A helical minibinder against a DUF2383 domain-containing protein

The target was a DUF2383 domain-containing protein from Bacillota, possibly a single domain of the full protein. Its site was mostly helical and rich in methionine, whose flexible, nonpolar side chain can mould itself around a partner.

Target sequence: MKIYREIVRNTAMGAQSVDNIIGYIDCEKMKNLVLSQKETMEEFYQKAKSELSEKELEDAQTNPVQRMMLKAGVKMNAGINSSCSHLASMLIDGYNMGIESVQKCINELNRDGVDVPDLAKDLMKVYDKNIKALRAYL

The starting design was a minibinder of 75 residues: MSRAERAVREFRKLADAVKDGNDEDAAFKGMFYAAYRFGEDDDDDDDDDDLEEAAEAIENEADEALEFVKRKKRQ

Structure prediction before any mutation:
Amino acid sequence: MKIYREIVRNTAMGAQSVDNIIGYIDCEKMKNLVLSQKETMEEFYQKAKSELSEKELEDAQTNPVQRMMLKAGVKMNAGINSSCSHLASMLIDGYNMGIESVQKCINELNRDGVDVPDLAKDLMKVYDKNIKALRAYL
Amino acid sequence: MSRAERAVREFRKLADAVKDGNDEDAAFKGMFYAAYRFGEDDDDDDDDDDLEEAAEAIENEADEALEFVKRKKRQ
């Protein structure tokens, strides 16, 4: 089911983004928040993974170009400006992109008359919560 | 042009914008958008070697741009 593949890919990218940024965060409260956000994304990753066959999971993996674009973008961006305000803005941008990607899959399900899994609805609420918490650091 | 080759070209343009100091915020957002959009594409005309080569090229562009900006700031 396409929605579970998108959740796997989306949360993997989110967790990688945290991994790429965490070393630049010098605000202790923000660092703890972001680590907690990563843990939550890993939980959604595992739950979505459990809905996929081995072949489907392989198709849902990120590729080297995608992973390097994230890493390289963070290196340049945080390398030039590593303020907690800027890093929070970067993470918020990432969450908004993830929301867009998951919402597209949700819209396809709605058009097909297929029920949207609770996991997808819960992820959207989590992404919204994560964004709101990061706003305190802008 | 393959998807992998387009990704390298798009990233290079964004890295160049950062080096020039023009609209840096937009360039950084563009890099995140490119990464998410690349993963949404179901096109698979790139093989693993092409993807790895493109990833290496992107890393090199980023390292060059960051070093350029750091050197410029020290002047």

All structures and binding outcomes described here were computed rather than measured.

Much of the site lay along target residues P64 to I80, with another portion around M90, D93 and M97. The binder met this surface with three helices, the second of which reached both portions. In each round, a script made substitutions in the current lead, the best design up to that point.

Round 1 introduced F11L+A15V, and predicted affinity fell far below that of the starting design. In the binder's first helix, F11 had rested against target M69, A72 and M76, and A15 against M76. The variant could not be placed reliably on the target, so its contacts offered no explanation, and neither substitution could be blamed alone.

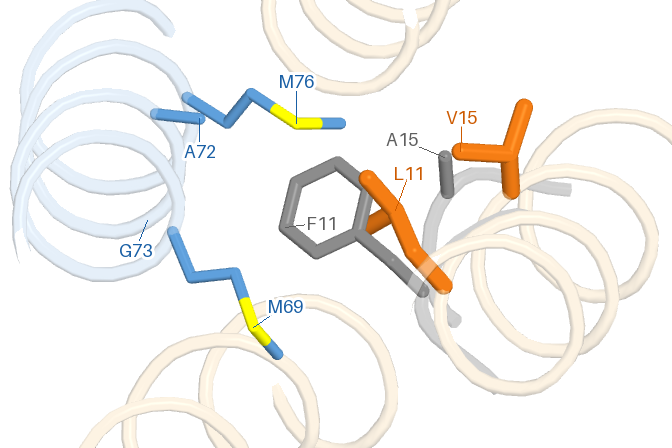
F11L+A15V beside target M69, A72, G73 and M76, with old side chains in gray, new ones in orange and target residues in blue. Here and below, any dashes link polar atoms that lie close in one sampled model; the discussion ignores those that don't recur across predictions.

Given L66N in round 2, the binder was expected to bind less well. This leucine in the third helix had touched target G79, whereas asparagine hydrogen-bonded to the backbone of target K75 and leaned on M76. The new bond may not have repaid the cost of taking an amide out of water.

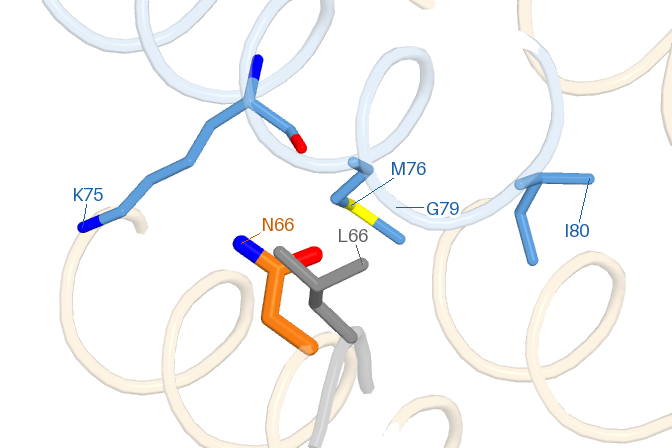
L66N beside target K75, M76, G79 and I80.

On the prediction for round 3, F38Q would make binding weaker. From a binder loop, F38 had covered target N63, V65 and Q66. Glutamine gave up N63 and reached M69. Contacts also appeared elsewhere, but apparently did not make up for the loss of a broad aromatic face.

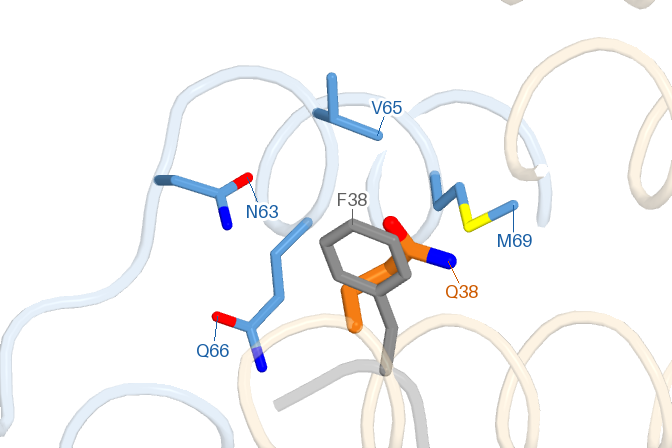
F38Q with target N63, V65, Q66 and M69.

The L66Y variant of round 4 lost predicted affinity. Tyrosine kept the contact with target G79 and added K75, while binder A55, earlier in the same helix, parted from target M68. The larger side chain may have disturbed the seating of that helix.

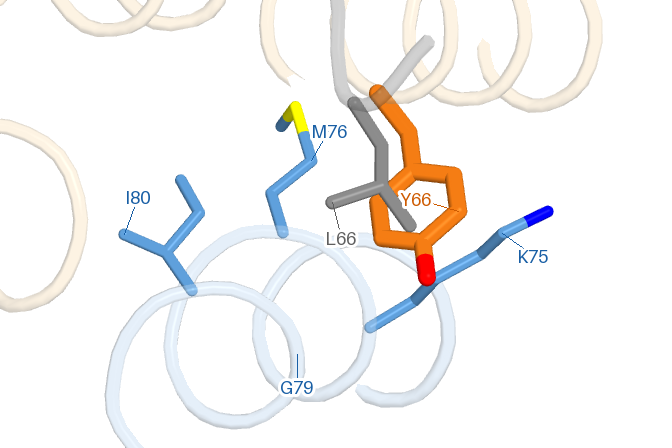
L66Y near target K75, M76, G79 and I80.

Round 5 brought R3H+F28T, and computed affinity diminished. Binder R3 had only grazed target N63, and histidine found no lasting partner. In the second helix, F28 had lain against target M76 and N77, whereas threonine offered just a hydrogen bond to N77. Lost nonpolar surface was a plausible cause, although the substitutions were not tested separately.

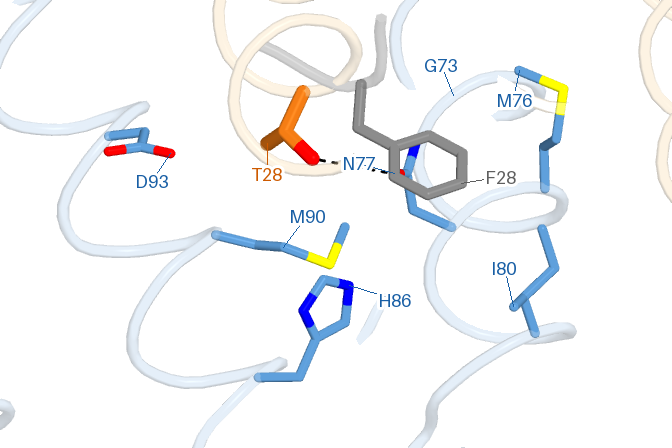
F28T among target residues including M76, N77 and I80.

With K73F in round 6, the binder was predicted to bind worse. The lysine, near the end of the third helix, had brushed target I80, but phenylalanine made no stable contact, and binder A35 lost its hold on target L70. The added hydrophobic surface seemed to have nothing to bury itself against.

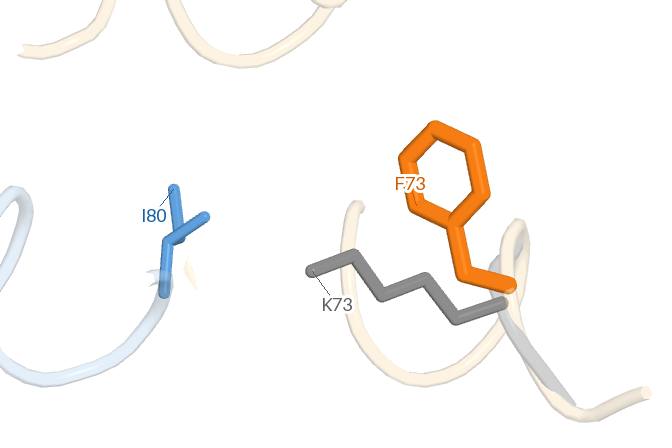
K73F and target I80.

In round 7, the prediction was that Y36A+E52G would weaken binding. Binder Y36 had reached from the second helix to target M13, M97 and G98 and hydrogen-bonded to the backbone of G94. Alanine merely skimmed target M13 and Q66. Glycine at binder position 52 gave up target P64 and may also have loosened the third helix, so either change could have contributed.

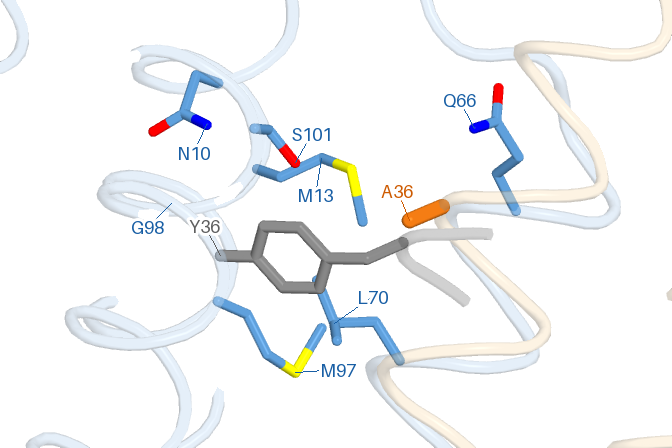
Y36A among target residues including M13, Q66, M97 and G98.

The A55L variant of round 8 lost a great deal of predicted affinity. Leucine in the third helix kept alanine's contacts with target P64 and M68 and added V65. Elsewhere, contacts shifted, and binder Y36 lost its hydrogen bond to target G94. Extra bulk at a close approach probably altered the fit across the interface.

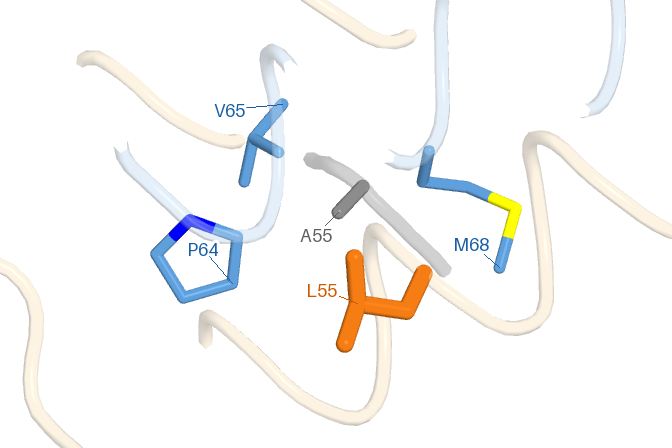
A55L beside target P64, V65 and M68.

Round 9 tested M31R, and modelled affinity dropped sharply. Binder M31, in the second helix, had nestled against target G73 and M76. Arginine left both and made only glancing contact with M90, while binder K29 and Y33 separated from target D93 and M97. A charged group was presumably a poor match for the nonpolar patch that methionine had covered.

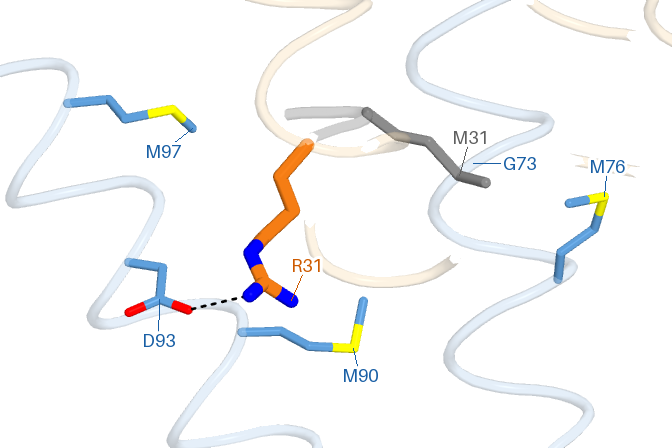
M31R with target G73, M76, M90, D93 and M97.

Given Y33F+R37L in round 10, the binder was expected to bind far worse. Binder position 33 moved from target M97 to M69 and L70. Position 37, previously without a steady partner, met target M13, Q66 and L70, and binder A35 lost its packing. The pattern suggested that the second helix had settled in a different, less favorable orientation.

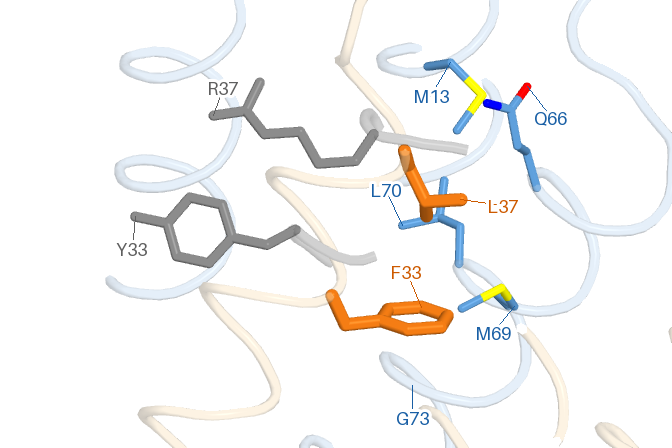
Y33F+R37L near target M13, Q66, M69 and L70, with the old binder laid onto the new pose.

On the prediction for round 11, A62K would make binding much weaker. Binder A62 had faced target A72 and M76 from the third helix. Lysine kept these neighbors but also met target K75, whose salt bridge to binder D63 disappeared. Both crowding and repulsion between like charges could account for the loss.

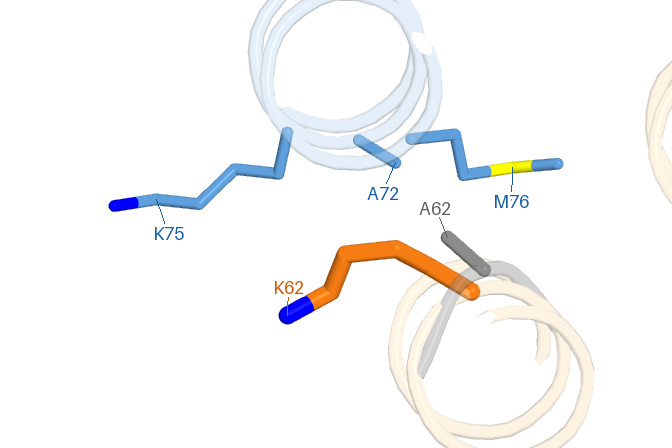
A62K beside target A72, K75 and M76.

The Y33F+F38R variant of round 12 suffered a large loss of predicted affinity. Binder position 33 still touched target M97, but arginine at position 38 retained only target Q66, abandoning N63 and V65. This again hinted at a need for a ring in the loop, though a cost from Y33F could not be excluded. The starting design remained the current lead.

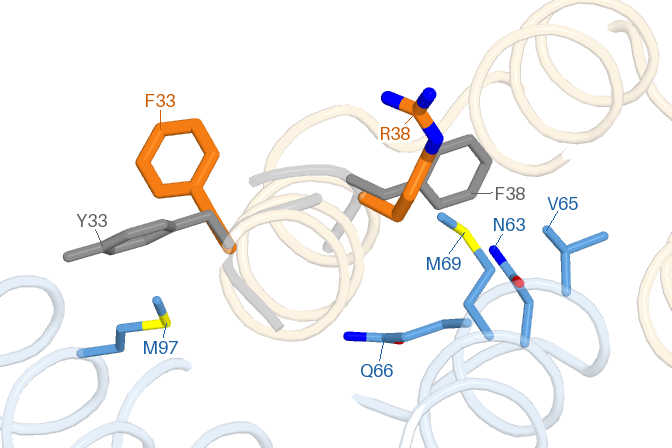
Y33F+F38R with target N63, V65, Q66, M69 and M97.

Round 13 introduced F32L, and predicted affinity improved. From the second helix, F32 had contacted target V74, M90, D93 and M97, of which leucine kept only D93. The contacts alone did not explain the gain, although a smaller side chain may have let the helix settle more comfortably. This variant became the current lead.

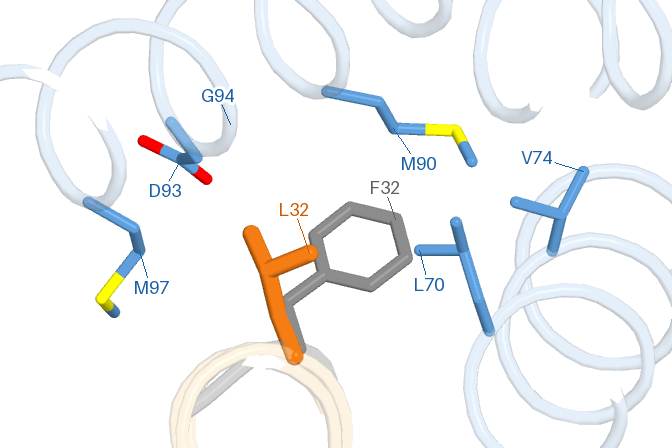
F32L among target residues including V74, M90, D93 and M97.

With F28L+F38Y added in round 14, the binder was predicted to bind better. In the current lead, F28 had touched only target N77, whereas leucine fitted against M76, N77 and I80, with a backbone hydrogen bond to N77. Tyrosine preserved the loop's contacts with target N63, V65 and Q66 and added M69. Binder K29 also formed a salt bridge with target D93, although binder F11 and A15 left target M76. Broader packing at either substituted position may have helped, and both changes were carried forward with F32L.

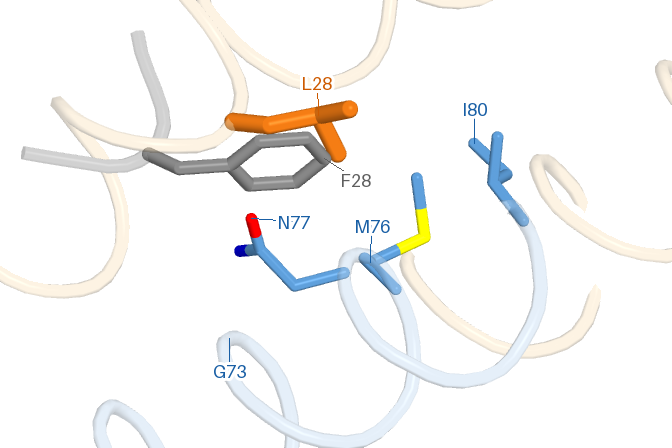
F28L beside target G73, M76, N77 and I80.

On the prediction for round 15, L51E would make little difference to binding. Glutamate in the third helix lay against target P64 and V65, as leucine had, and added a hydrogen bond to N63. Binder R37 lost a salt bridge to target E100, perhaps offsetting that bond. The substitution was not adopted.

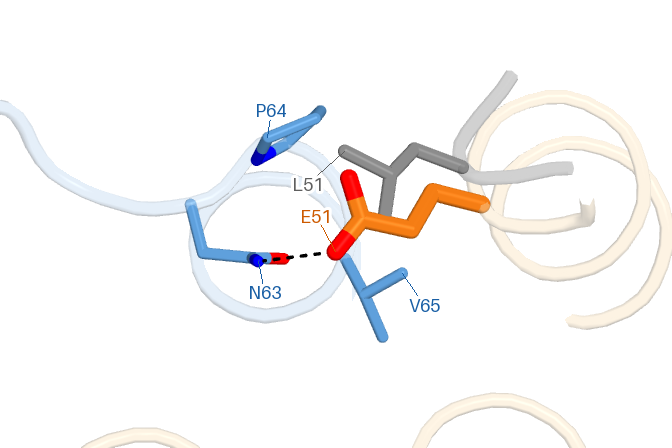
L51E with target N63, P64 and V65.

The E24R+M31L variant of round 16 roughly kept its predicted affinity. In the second helix, arginine rested on target I80, which glutamate had scarcely reached. Leucine covered target G73 and M76 as methionine had, suggesting that another nonpolar side chain of similar size could serve there. The current lead was unchanged.

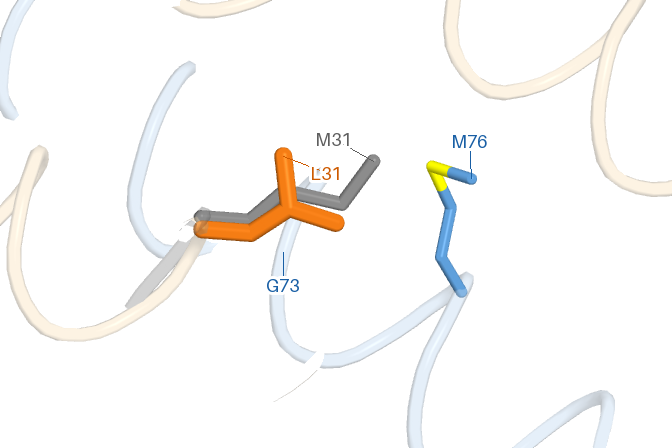
M31L beside target G73 and M76.

Round 17 combined L51E+A65S, and computed affinity stayed about level. Glutamate again hydrogen-bonded to target N63, this time keeping V65 but not P64. Serine preserved alanine's contact with target M76, and binder E59 gained a salt bridge to target K71. Both third-helix positions appeared to tolerate polarity, but neither substitution was kept.

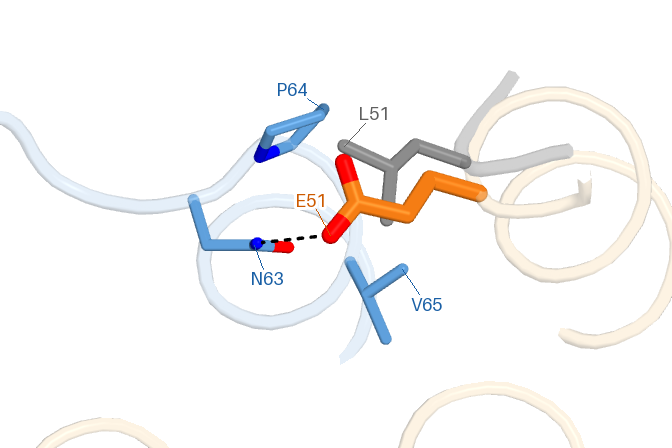
L51E near target N63, P64 and V65.

Given R12K in round 18, the binder was expected to bind much as before. Neither side chain at this first-helix position engaged the target consistently, and the positive charge was conserved, which probably explained the indifference. The current lead stood.

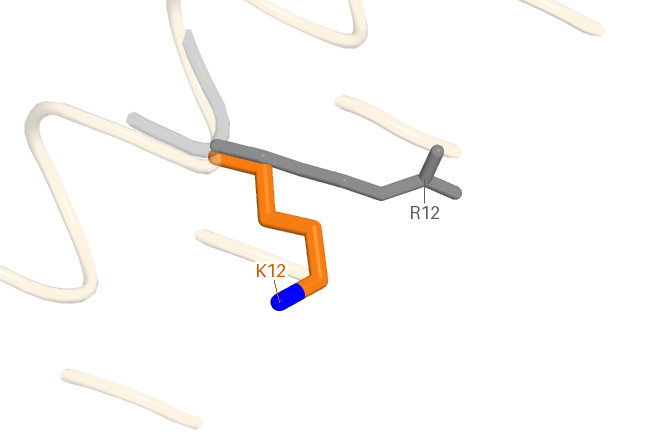
R12K, with no target residue close enough to be drawn.

In round 19, the prediction was that V18M+L28Y would weaken binding. Methionine in the first helix kept valine's contact with target M76 and added N77. Tyrosine stayed against target N77 but exchanged M76 and I80 for G73, V74 and M90, and the backbone hydrogen bond was lost. So was the salt bridge from binder K29 to target D93. The ring may have intruded on the space around binder L32, but its effect was not isolated, and the pair was discarded.

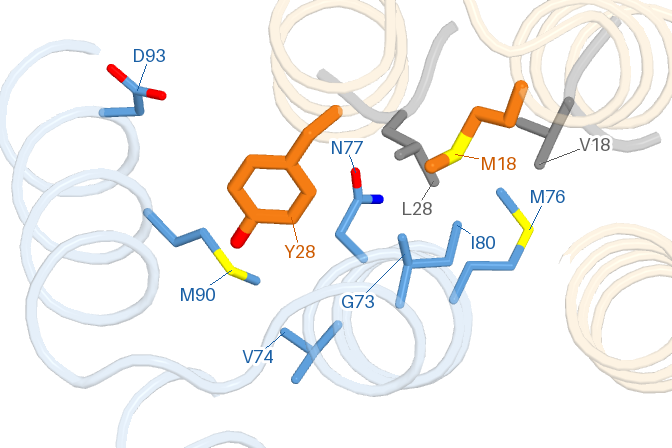
V18M+L28Y among target residues including G73, V74, M76, N77, I80 and M90.

The best design overall came from round 14. It carried F28L+F32L+F38Y and was predicted to bind far better than the starting design, with a confidently modelled interface.

Final sequence: MSRAERAVREFRKLADAVKDGNDEDAALKGMLYAAYRYGEDDDDDDDDDDLEEAAEAIENEADEALEFVKRKKRQ

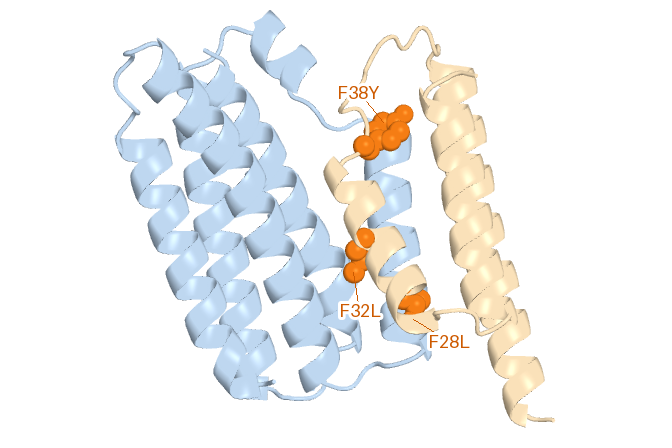
The final complex, with the target in pale blue, the binder in pale orange and the side chains of F28L+F32L+F38Y as orange spheres.

The predictions favored a binder that covered the target's methionine-rich surface with nonpolar side chains of moderate size. Binder L28, M31 and L32 occupied the patch formed by target G73, V74, M76, N77, I80 and M90, and leucine also appeared acceptable at position 31. Aromatic rings were favored on the flanks, with binder Y36 against target M13 and M97 and binder Y38 over target N63, V65, Q66 and M69. Of the retained substitutions, only F32L was tested alone, and the evidence for Y36 also came from a pair.

Along the binder's third helix, the predictions favored keeping alanine at positions 55 and 62 and leucine at 66. Salt bridges completed the modelled interface, joining binder K29, R37 and D63 to target D93, E100 and K75, respectively, while binder positions 12, 51 and 65 tolerated the changes tried. The predictions argued against positive charge at binder positions 31 and 62, extra bulk at 55, removal of the ring at 38, and giving up nonpolar packing for an isolated hydrogen bond.